Biochemist: The target is the phosphohistidine phosphatase SixA from Oceanospirillaceae: MKFYLMRHGEAEFTAPSDAQRHLTEQGVALLNRRLDSLKQELHDISCIIHSPYVRTLETAELVSRCFNVSDLYSSDLWTPESSPEKALASLEPYTEHTPLIVTHMPIIAYVEALCCEGNVSSPRSFGCGEISSITADWPAAGLGVLTHRF

The starting design is a 74-residue minibinder: MERSPRFLELLRYARDFAAFARAEGLPVPADGEITPRVVSAGVNRLARLVRSGEITEEESRELYELNRDVFDQY

Predicted starting complex, target first:
């Protein structure tokens, strides 16, 4: 299977709660520019999974518009504090798809490390809007290969 | 311009997020590690202080900017 891990764009700090922080205007503008420049690399996205937070939903909506992907799924397995093992295993139903997952630090870095290195000991940081491309025979520890970061 | 008394108290911890979180009774691990849970609690605390009128929105933004490296991690 193939999947993408994406960190949400730059978010406002001021909000009624952390989960309700919106993307900044600059965050939206930078994401739109970046996604437009990646149309050849990411054209195979078939569905989008996102955490239930406003900033990840809004990022997922930008990806949906840019790539004409209408299948968006909210999952509470992809919050910042979620188990990286459970999050990775949640991709098992998507082996015949090419999902792009919009999520957060630190879970995004832990899932990448878990899938590609077999453990979470040396996670690599993601910047806002950064995307990893991963191929795996199965979405499990150590069975993936990081093919590219955008 | 007169600053909120609560804001002046919070400025004492402005660049030490763990100390700020402990002073506010937020869920800091025993080792002082900054976690997503404590950062989220910090955002929610500042939002509550604005809502209660203890600090202004502008003062909240200043505290965010002083701890930007912490808040931008999550």
């Amino acid at each position: 299977m193939k999947f993408y891990l994406m960190r949400h764009g730059e978010a406002e700090f001021t909000a009624p709660s952390d989960a309700q922080r919106h993307l900044t205007e600059q965050g939206v503008a930078l994401l739109n520019r970046r996604l437009d420049s990646l149309k050849q690399e990411l054209h195979d996205i078939s569905c989008i999974i996102h955490s239930p937070y406003v900033r990840t939903l809004e990022t997922a909506e930008l990806v949906s518009r840019c790539f004409n992907v209408s299948d968006l799924y909210s999952s509470d397995l992809w919050t910042p504090e979620s188990s990286p093992e459970k999050a990775l295993a949640s991709l098992e139903p998507y082996t015949e798809h090419t999902p792009l997952i919009v999520t957060h630090m630190p879970i995004i870095a832990y899932v990448e490390a878990l899938c590609c290195e077999g453990n979470v000991s040396s996670p690599r940081s993601f910047g806002c809007g950064e995307i990893s491309s991963i191929t795996a025979d199965w979405p499990a520890a150590g069975l993936g290969v990081l093919t590219h970061r955008f | 311009m007169e600053r909120s008394p609560r804001f002046l108290e919070l400025l004492r911890y402005a660049r030490d997020f763990a100390a700020f979180a402990r002073a506010e009774g937020l869920p800091v691990p025993a080792d002082g590690e900054i976690t997503p849970r404590v950062v989220s609690a910090g955002v929610n605390r500042l939002a509550r202080l604005v809502r209660s009128g203890e600090i202004t929105e502008e003062e909240s933004r200043e505290l965010y900017e002083l701890n930007r490296d912490v808040f931008d991690q999550y």

What does the site look like?

Structural biologist: It is mostly loops. The target presents His8, Glu10, Ala11, the stretch from Phe13 to Asp18, Arg21, Pro80, Glu81, His104 and Met105, with Arg7 on a strand and Arg55 and Pro106 in helices. The starting binder has no reliable placement on it. All structures and effects here are computed, with designs judged at the predicted interface rather than measured.

Biochemist: The first round changes binder tyrosine 74 to aspartate. Does predicted binding drop?

Structural biologist: Yes, it drops. This swaps the aromatic ring at the binder's C-terminus for a short acid. Neither version docks convincingly, so contacts offer no explanation, and the starting design remains the parent sequence.

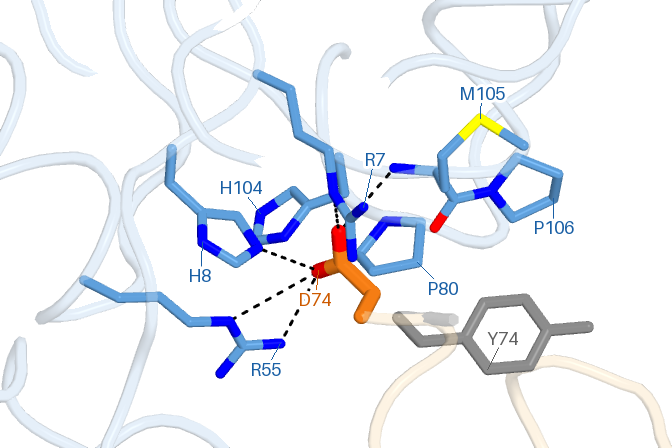
Binder tyrosine 74 (gray) to aspartate (orange), with target residues including Arg7, His8 and Arg55 in blue. Each close-up shows one of several predicted models, with close polar atoms joined by dashes; a bond that most other predictions lack is treated as absent in the text.

Biochemist: What consequence do alanine 47 to glycine and phenylalanine 71 to methionine have?

Structural biologist: Predicted binding becomes weaker. Glycine can loosen the binder's third helix, and methionine removes a ring from its fourth, but with the placement still uncertain, neither can be blamed.

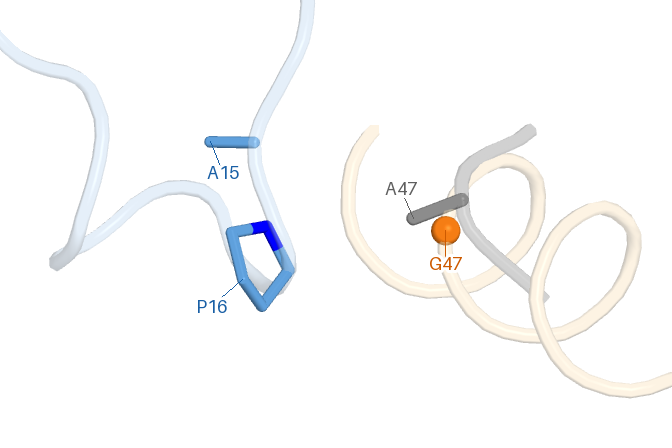
Alanine 47 to glycine, with target Ala15 and Pro16.

Biochemist: With arginine 61 to methionine and aspartate 72 to tyrosine, does the binder lose affinity?

Structural biologist: Yes, predicted affinity is lost. Both mutations remove charges from the fourth helix, and again there is no dependable complex to interpret.

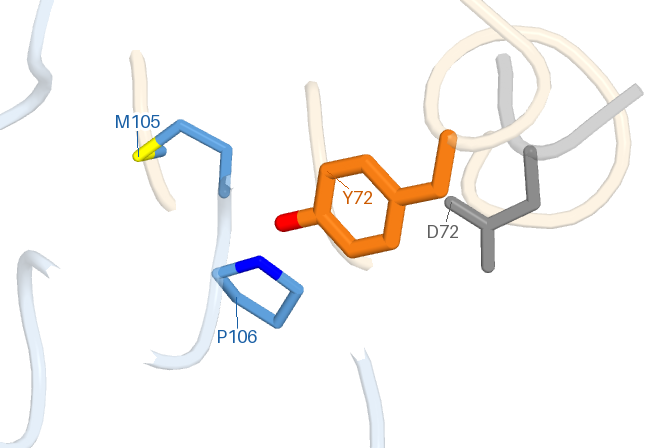
Aspartate 72 to tyrosine, with the old binder laid onto the new pose beside target Met105 and Pro106.

Biochemist: Is a variant with alanine 47 to leucine and arginine 51 to tyrosine going to bind worse?

Structural biologist: Yes, worse, by the prediction. The third helix becomes more hydrophobic without the binder settling anywhere, so the parent sequence stays.

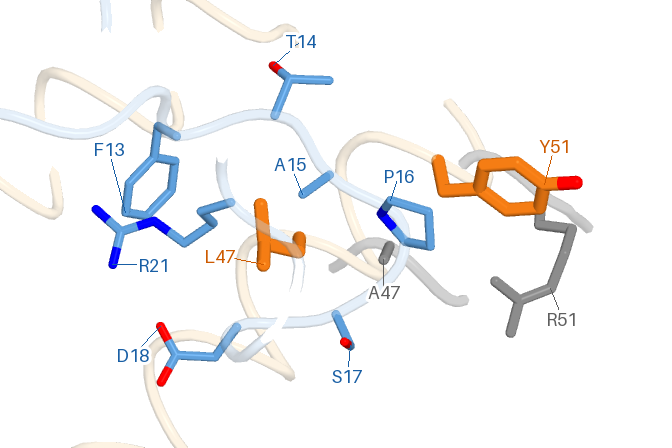
Alanine 47 to leucine and arginine 51 to tyrosine, with target Phe13 through Asp18 and Arg21.

Biochemist: Can valine 43 to phenylalanine with tyrosine 74 to threonine out-bind the parent sequence?

Structural biologist: Yes, it is predicted to, by a wide margin, and a well-defined complex appears. Binder Phe43, in the third helix, nestles against target Phe13, Ala15, Ser17, Asp18 and Arg21. Binder Thr74 makes backbone hydrogen bonds with target Arg7, His8 and Met105, hydrogen-bonds to Arg55 and rests against Pro80. A broad ring plausibly suits the loop surface and a small polar residue the basic pocket, though their shares cannot be separated. Both mutations carry forward.

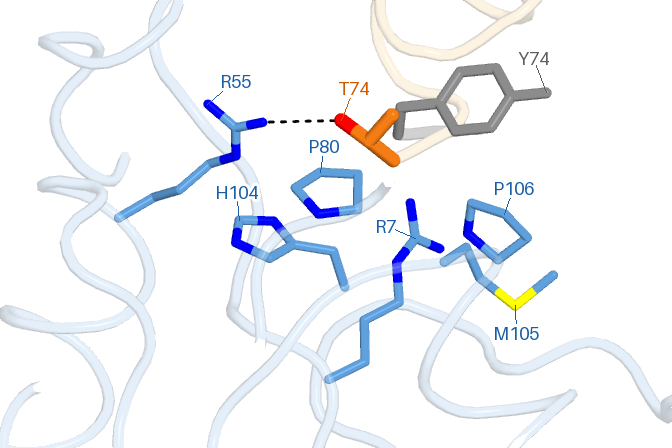
Tyrosine 74 to threonine, with target residues including Arg7, Arg55, Pro80 and Met105.

Biochemist: Judge phenylalanine 43 to valine with aspartate 72 to proline. Does binding drop?

Structural biologist: Yes, predicted binding drops steeply, and the placement becomes uncertain again. Valine probably cannot cover the loop as the ring does. In the parent sequence, binder Asp72 forms a salt bridge with target Arg21 and a backbone hydrogen bond to Arg7; proline has no charge and could distort the helix end. Either change might be responsible.

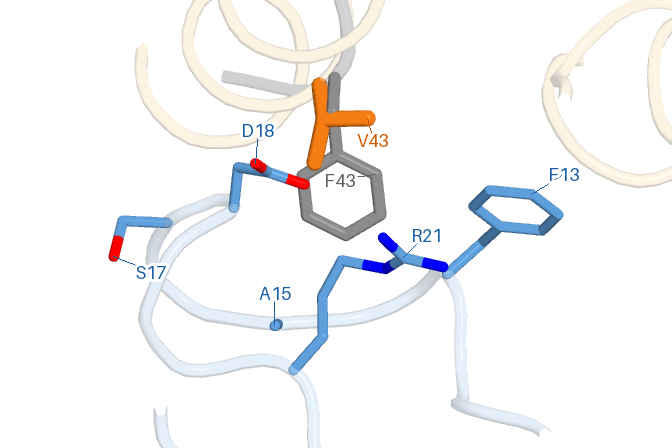
Phenylalanine 43 to valine, with target Phe13, Ala15, Ser17, Asp18 and Arg21.

Biochemist: What does serine 60 to alanine do to binding?

Structural biologist: Predicted binding becomes stronger. Both residues only graze target Phe13, so the contacts reveal little. Alanine may help by stabilizing the fourth helix or by removing a hydroxyl beside that ring. It joins the parent sequence.

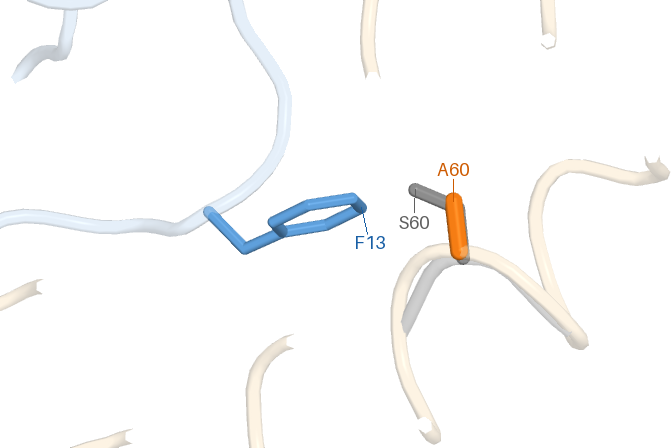
Serine 60 to alanine, with target Phe13.

Biochemist: Does glutamate 57 to lysine with glutamine 73 to valine cost affinity?

Structural biologist: Yes, a great deal of predicted affinity is lost. Binder Glu57, in the fourth helix, hydrogen-bonds to target Thr14, whereas lysine merely brushes Phe13 and Thr14. Binder Arg61 loses its bond to Thr14 too. Position 73, in the tail, skims target Arg7 and Met105 either way. That points toward the charge reversal, without clearing the valine.

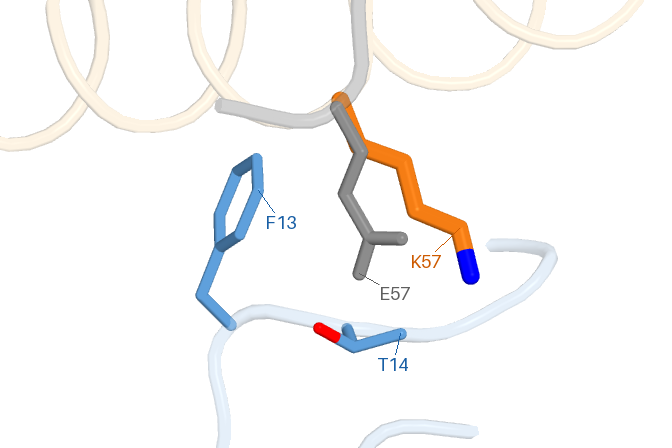
Glutamate 57 to lysine, with target Phe13 and Thr14.

Biochemist: Will arginine 61 to lysine with threonine 74 to phenylalanine bind worse?

Structural biologist: Yes, far worse in the model. Lys61 still lies against target Phe13 but lacks arginine's hydrogen bond to Thr14. Phe74 makes backbone hydrogen bonds to target His8 and His104 and leans on Pro106, giving up Arg7, Arg55, Pro80 and Met105. Elsewhere, binder Pro36 leaves target Pro106, and binder Phe71 loses its backbone bond to Arg21. The damage looks spread across the interface.

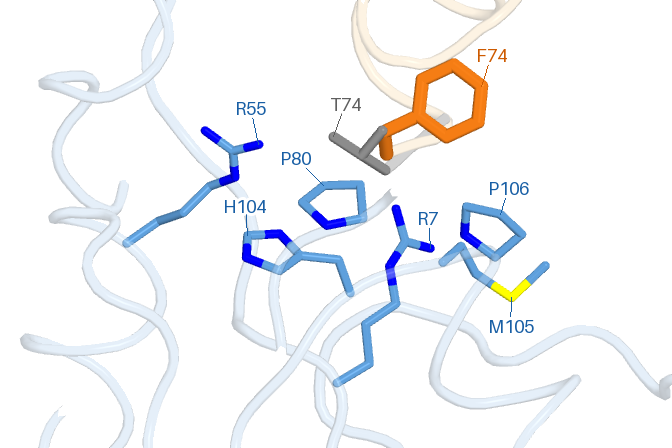
Threonine 74 to phenylalanine, with target residues including Arg7, Arg55, His104 and Pro106.

Biochemist: Can proline 36 to lysine with phenylalanine 71 to valine beat the parent sequence?

Structural biologist: No, it is predicted to fall far short, with no trustworthy docking left. In the parent sequence, Pro36 sits early in the third helix against target Pro80, Glu81 and Pro106, a fit that flexible lysine may not reproduce. Phe71 bonds to target Arg21 through its backbone, so any harm from valine could be indirect.

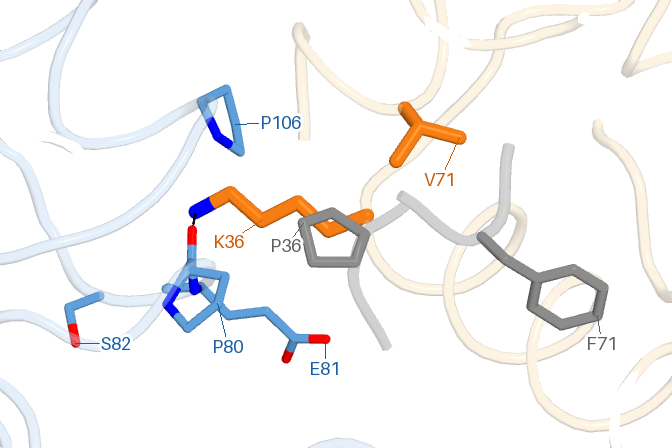
Proline 36 to lysine and phenylalanine 71 to valine, with target Pro80, Glu81, Ser82 and Pro106.

Biochemist: Judge threonine 74 to phenylalanine alone. Does binding drop?

Structural biologist: Yes, it is predicted to drop. The terminal residue again trades target Arg7, Arg55, Pro80 and Met105 for His104 and Pro106, and binder Phe71 again loses its bond to Arg21. The ring seems too bulky to sit as threonine does. The loss is smaller than with Lys61 present, suggesting that lysine adds a cost in that pairing.

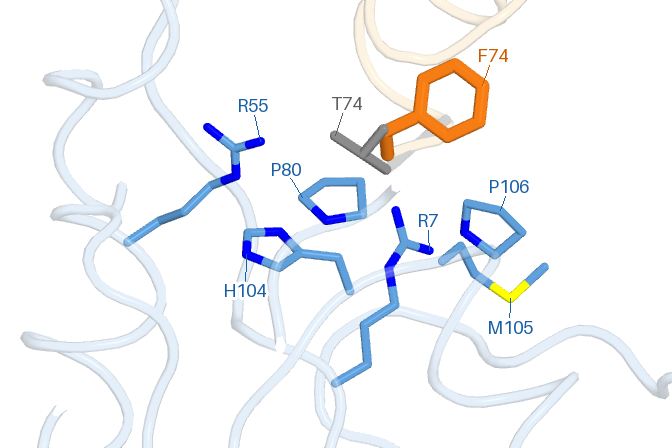
Threonine 74 to phenylalanine, with target residues including Arg55, Pro80, His104 and Pro106.

Biochemist: What follows from threonine 35 to isoleucine with arginine 37 to tyrosine?

Structural biologist: Computed binding becomes weaker. Binder Thr35, in the loop before the third helix, lightly touches target Glu81, and Arg37 makes a backbone hydrogen bond with it. Neither replacement keeps a lasting contact. Losing a positive charge near that acid may matter, as may disturbing the start of the helix.

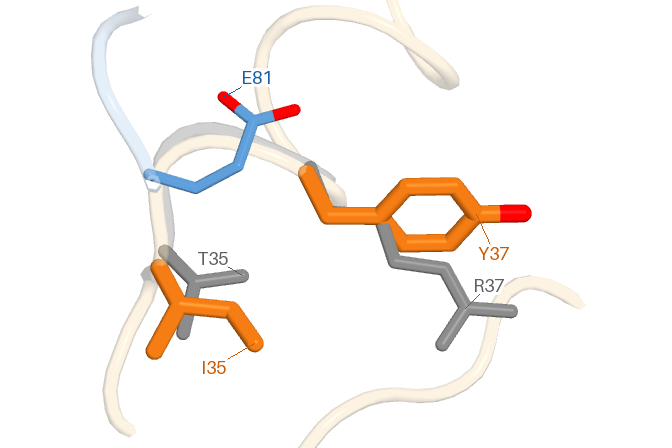
Threonine 35 to isoleucine and arginine 37 to tyrosine, with target Glu81.

Biochemist: Does the variant with proline 36 to valine and arginine 61 to glutamate lose affinity?

Structural biologist: Yes, the predicted loss is large, and the binder no longer docks reliably. The mutations disturb both the proline patch around target Pro80 and the contacts with Phe13 and Thr14. Glutamate might also repel the binder's own Glu57, but neither change is isolated.

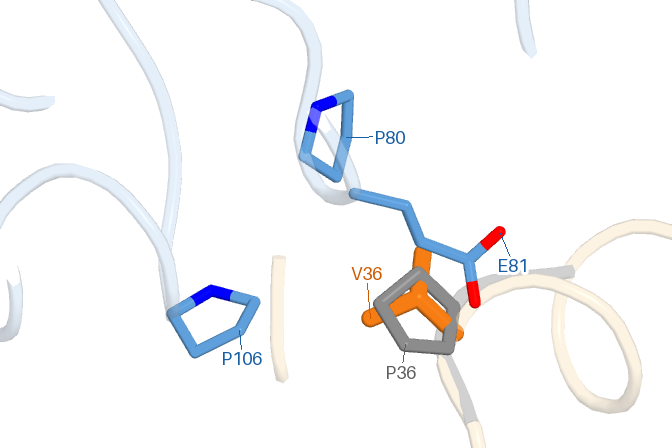
Proline 36 to valine, with target Pro80, Glu81 and Pro106.

Biochemist: Is asparagine 44 to aspartate with glutamine 73 to methionine going to bind worse?

Structural biologist: No, better, according to the prediction. Asp44, in the third helix, keeps asparagine's contact with target Ser17 and its hydrogen bond to the Asp18 backbone, while Met73 remains at the fringe of Arg7 and Met105. A carboxylate may accept that bond more strongly, but the unchanged contacts leave the cause open. Both mutations enter the parent sequence.

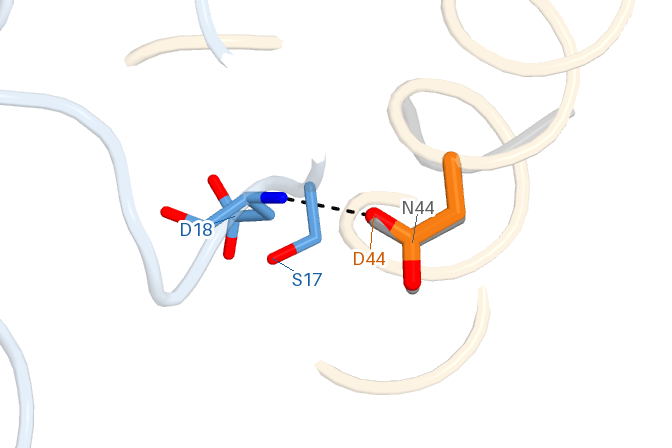
Asparagine 44 to aspartate, with target Ser17 and Asp18.

Biochemist: On this background, can threonine 74 to phenylalanine out-bind the parent sequence?

Structural biologist: No, its predicted binding falls far short. Phenylalanine keeps a backbone bond to target His8 and reaches His104 and Pro106, but again forfeits Arg7, Arg55, Pro80 and Met105. With no other contacts lost, the terminal pocket itself looks like the source of the penalty.

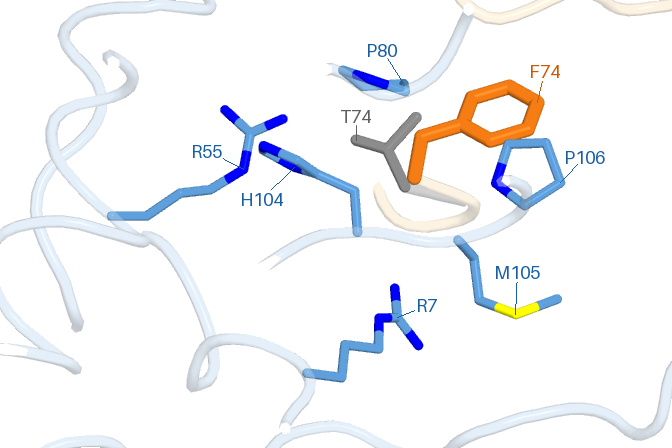
Threonine 74 to phenylalanine, with target residues including Arg7, Arg55, Met105 and Pro106.

Biochemist: Judge tyrosine 13 to asparagine with arginine 61 to lysine. Does binding drop?

Structural biologist: No, predicted binding climbs. Binder position 13, in the first helix, has no persistent contact with the target either way. Lys61 stays against target Phe13 and gives up the hydrogen bond to Thr14. The contacts do not explain the gain, though that bond appears dispensable here. Both mutations are kept.

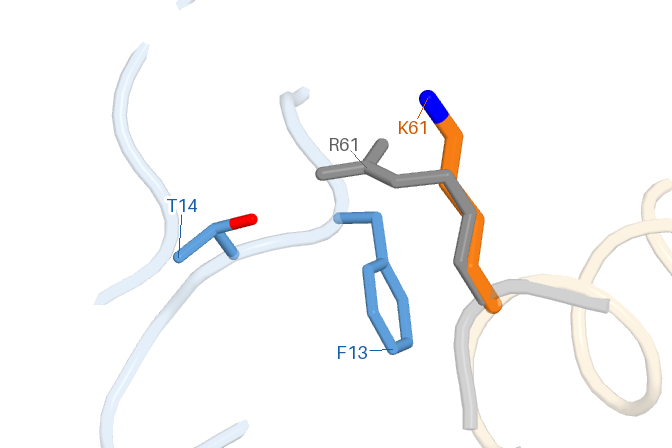
Arginine 61 to lysine, with target Phe13 and Thr14.

Biochemist: What consequence do phenylalanine 43 to valine and threonine 74 to tyrosine have?

Structural biologist: Predicted binding becomes much weaker. Val43 touches only target Asp18. Tyr74 makes backbone hydrogen bonds to target His8, Arg55 and His104 and lies against Met105 and Pro106, but loses Arg7 and Pro80. Binder Pro36 gains contact with target Pro106, while binder Glu57 lets go of Thr14 and Lys61 of Phe13. Restoring these starting residues seems to loosen both anchors, so the parent sequence stands.

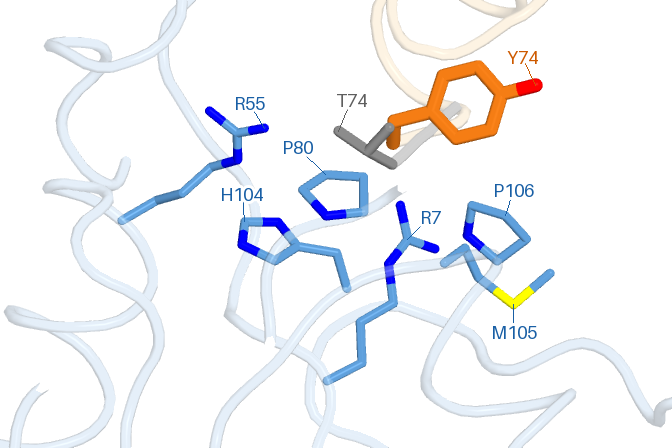
Threonine 74 to tyrosine, with target residues including Arg7, Arg55, His104 and Pro106.

Biochemist: Which design comes out best overall?

Structural biologist: The one carrying Asn13, Phe43, Asp44, Ala60, Lys61, Met73 and Thr74. It has a confident modelled interface and is predicted to bind far better than the start: MERSPRFLELLRNARDFAAFARAEGLPVPADGEITPRVVSAGFDRLARLVRSGEITEEEAKELYELNRDVFDMT

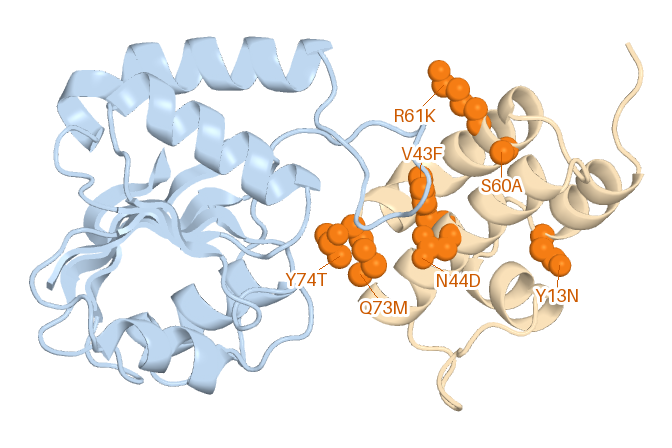
The final complex, with the target pale blue, the binder pale orange and side chains that differ from the start as orange spheres.

Biochemist: So what does this target want from a binder?

Structural biologist: The predictions favor an aromatic ring at binder position 43, spread over the target loop from Phe13 to Arg21, and a small polar threonine at position 74, with its backbone engaging Arg7, His8 and Met105. Threonine's advantage over phenylalanine is shown in isolation, whereas position 43 only ever changes alongside another mutation.

Around target Phe13, they favor a small nonpolar Ala60, with the long side chain of Lys61 and the ring of Tyr64 alongside. Polar partners complete the modelled interface: binder Ser40 and Asp44 bond to target Asp18, Arg51 to the Pro16 backbone, and Glu57 to Thr14. Binder Arg68 pairs with target Glu10, and Asp72 with Arg21, which also bonds to binder Tyr64 and the Phe71 backbone. At the other edge, binder Pro36 and Arg37 meet target Pro80 and Glu81.

The predictions argue most clearly against a bulky ring at position 74. On the evidence of paired mutations, they also discourage shrinking Phe43, reversing the charge at 57 or 61, putting proline at 72, or replacing Pro36 or Arg37.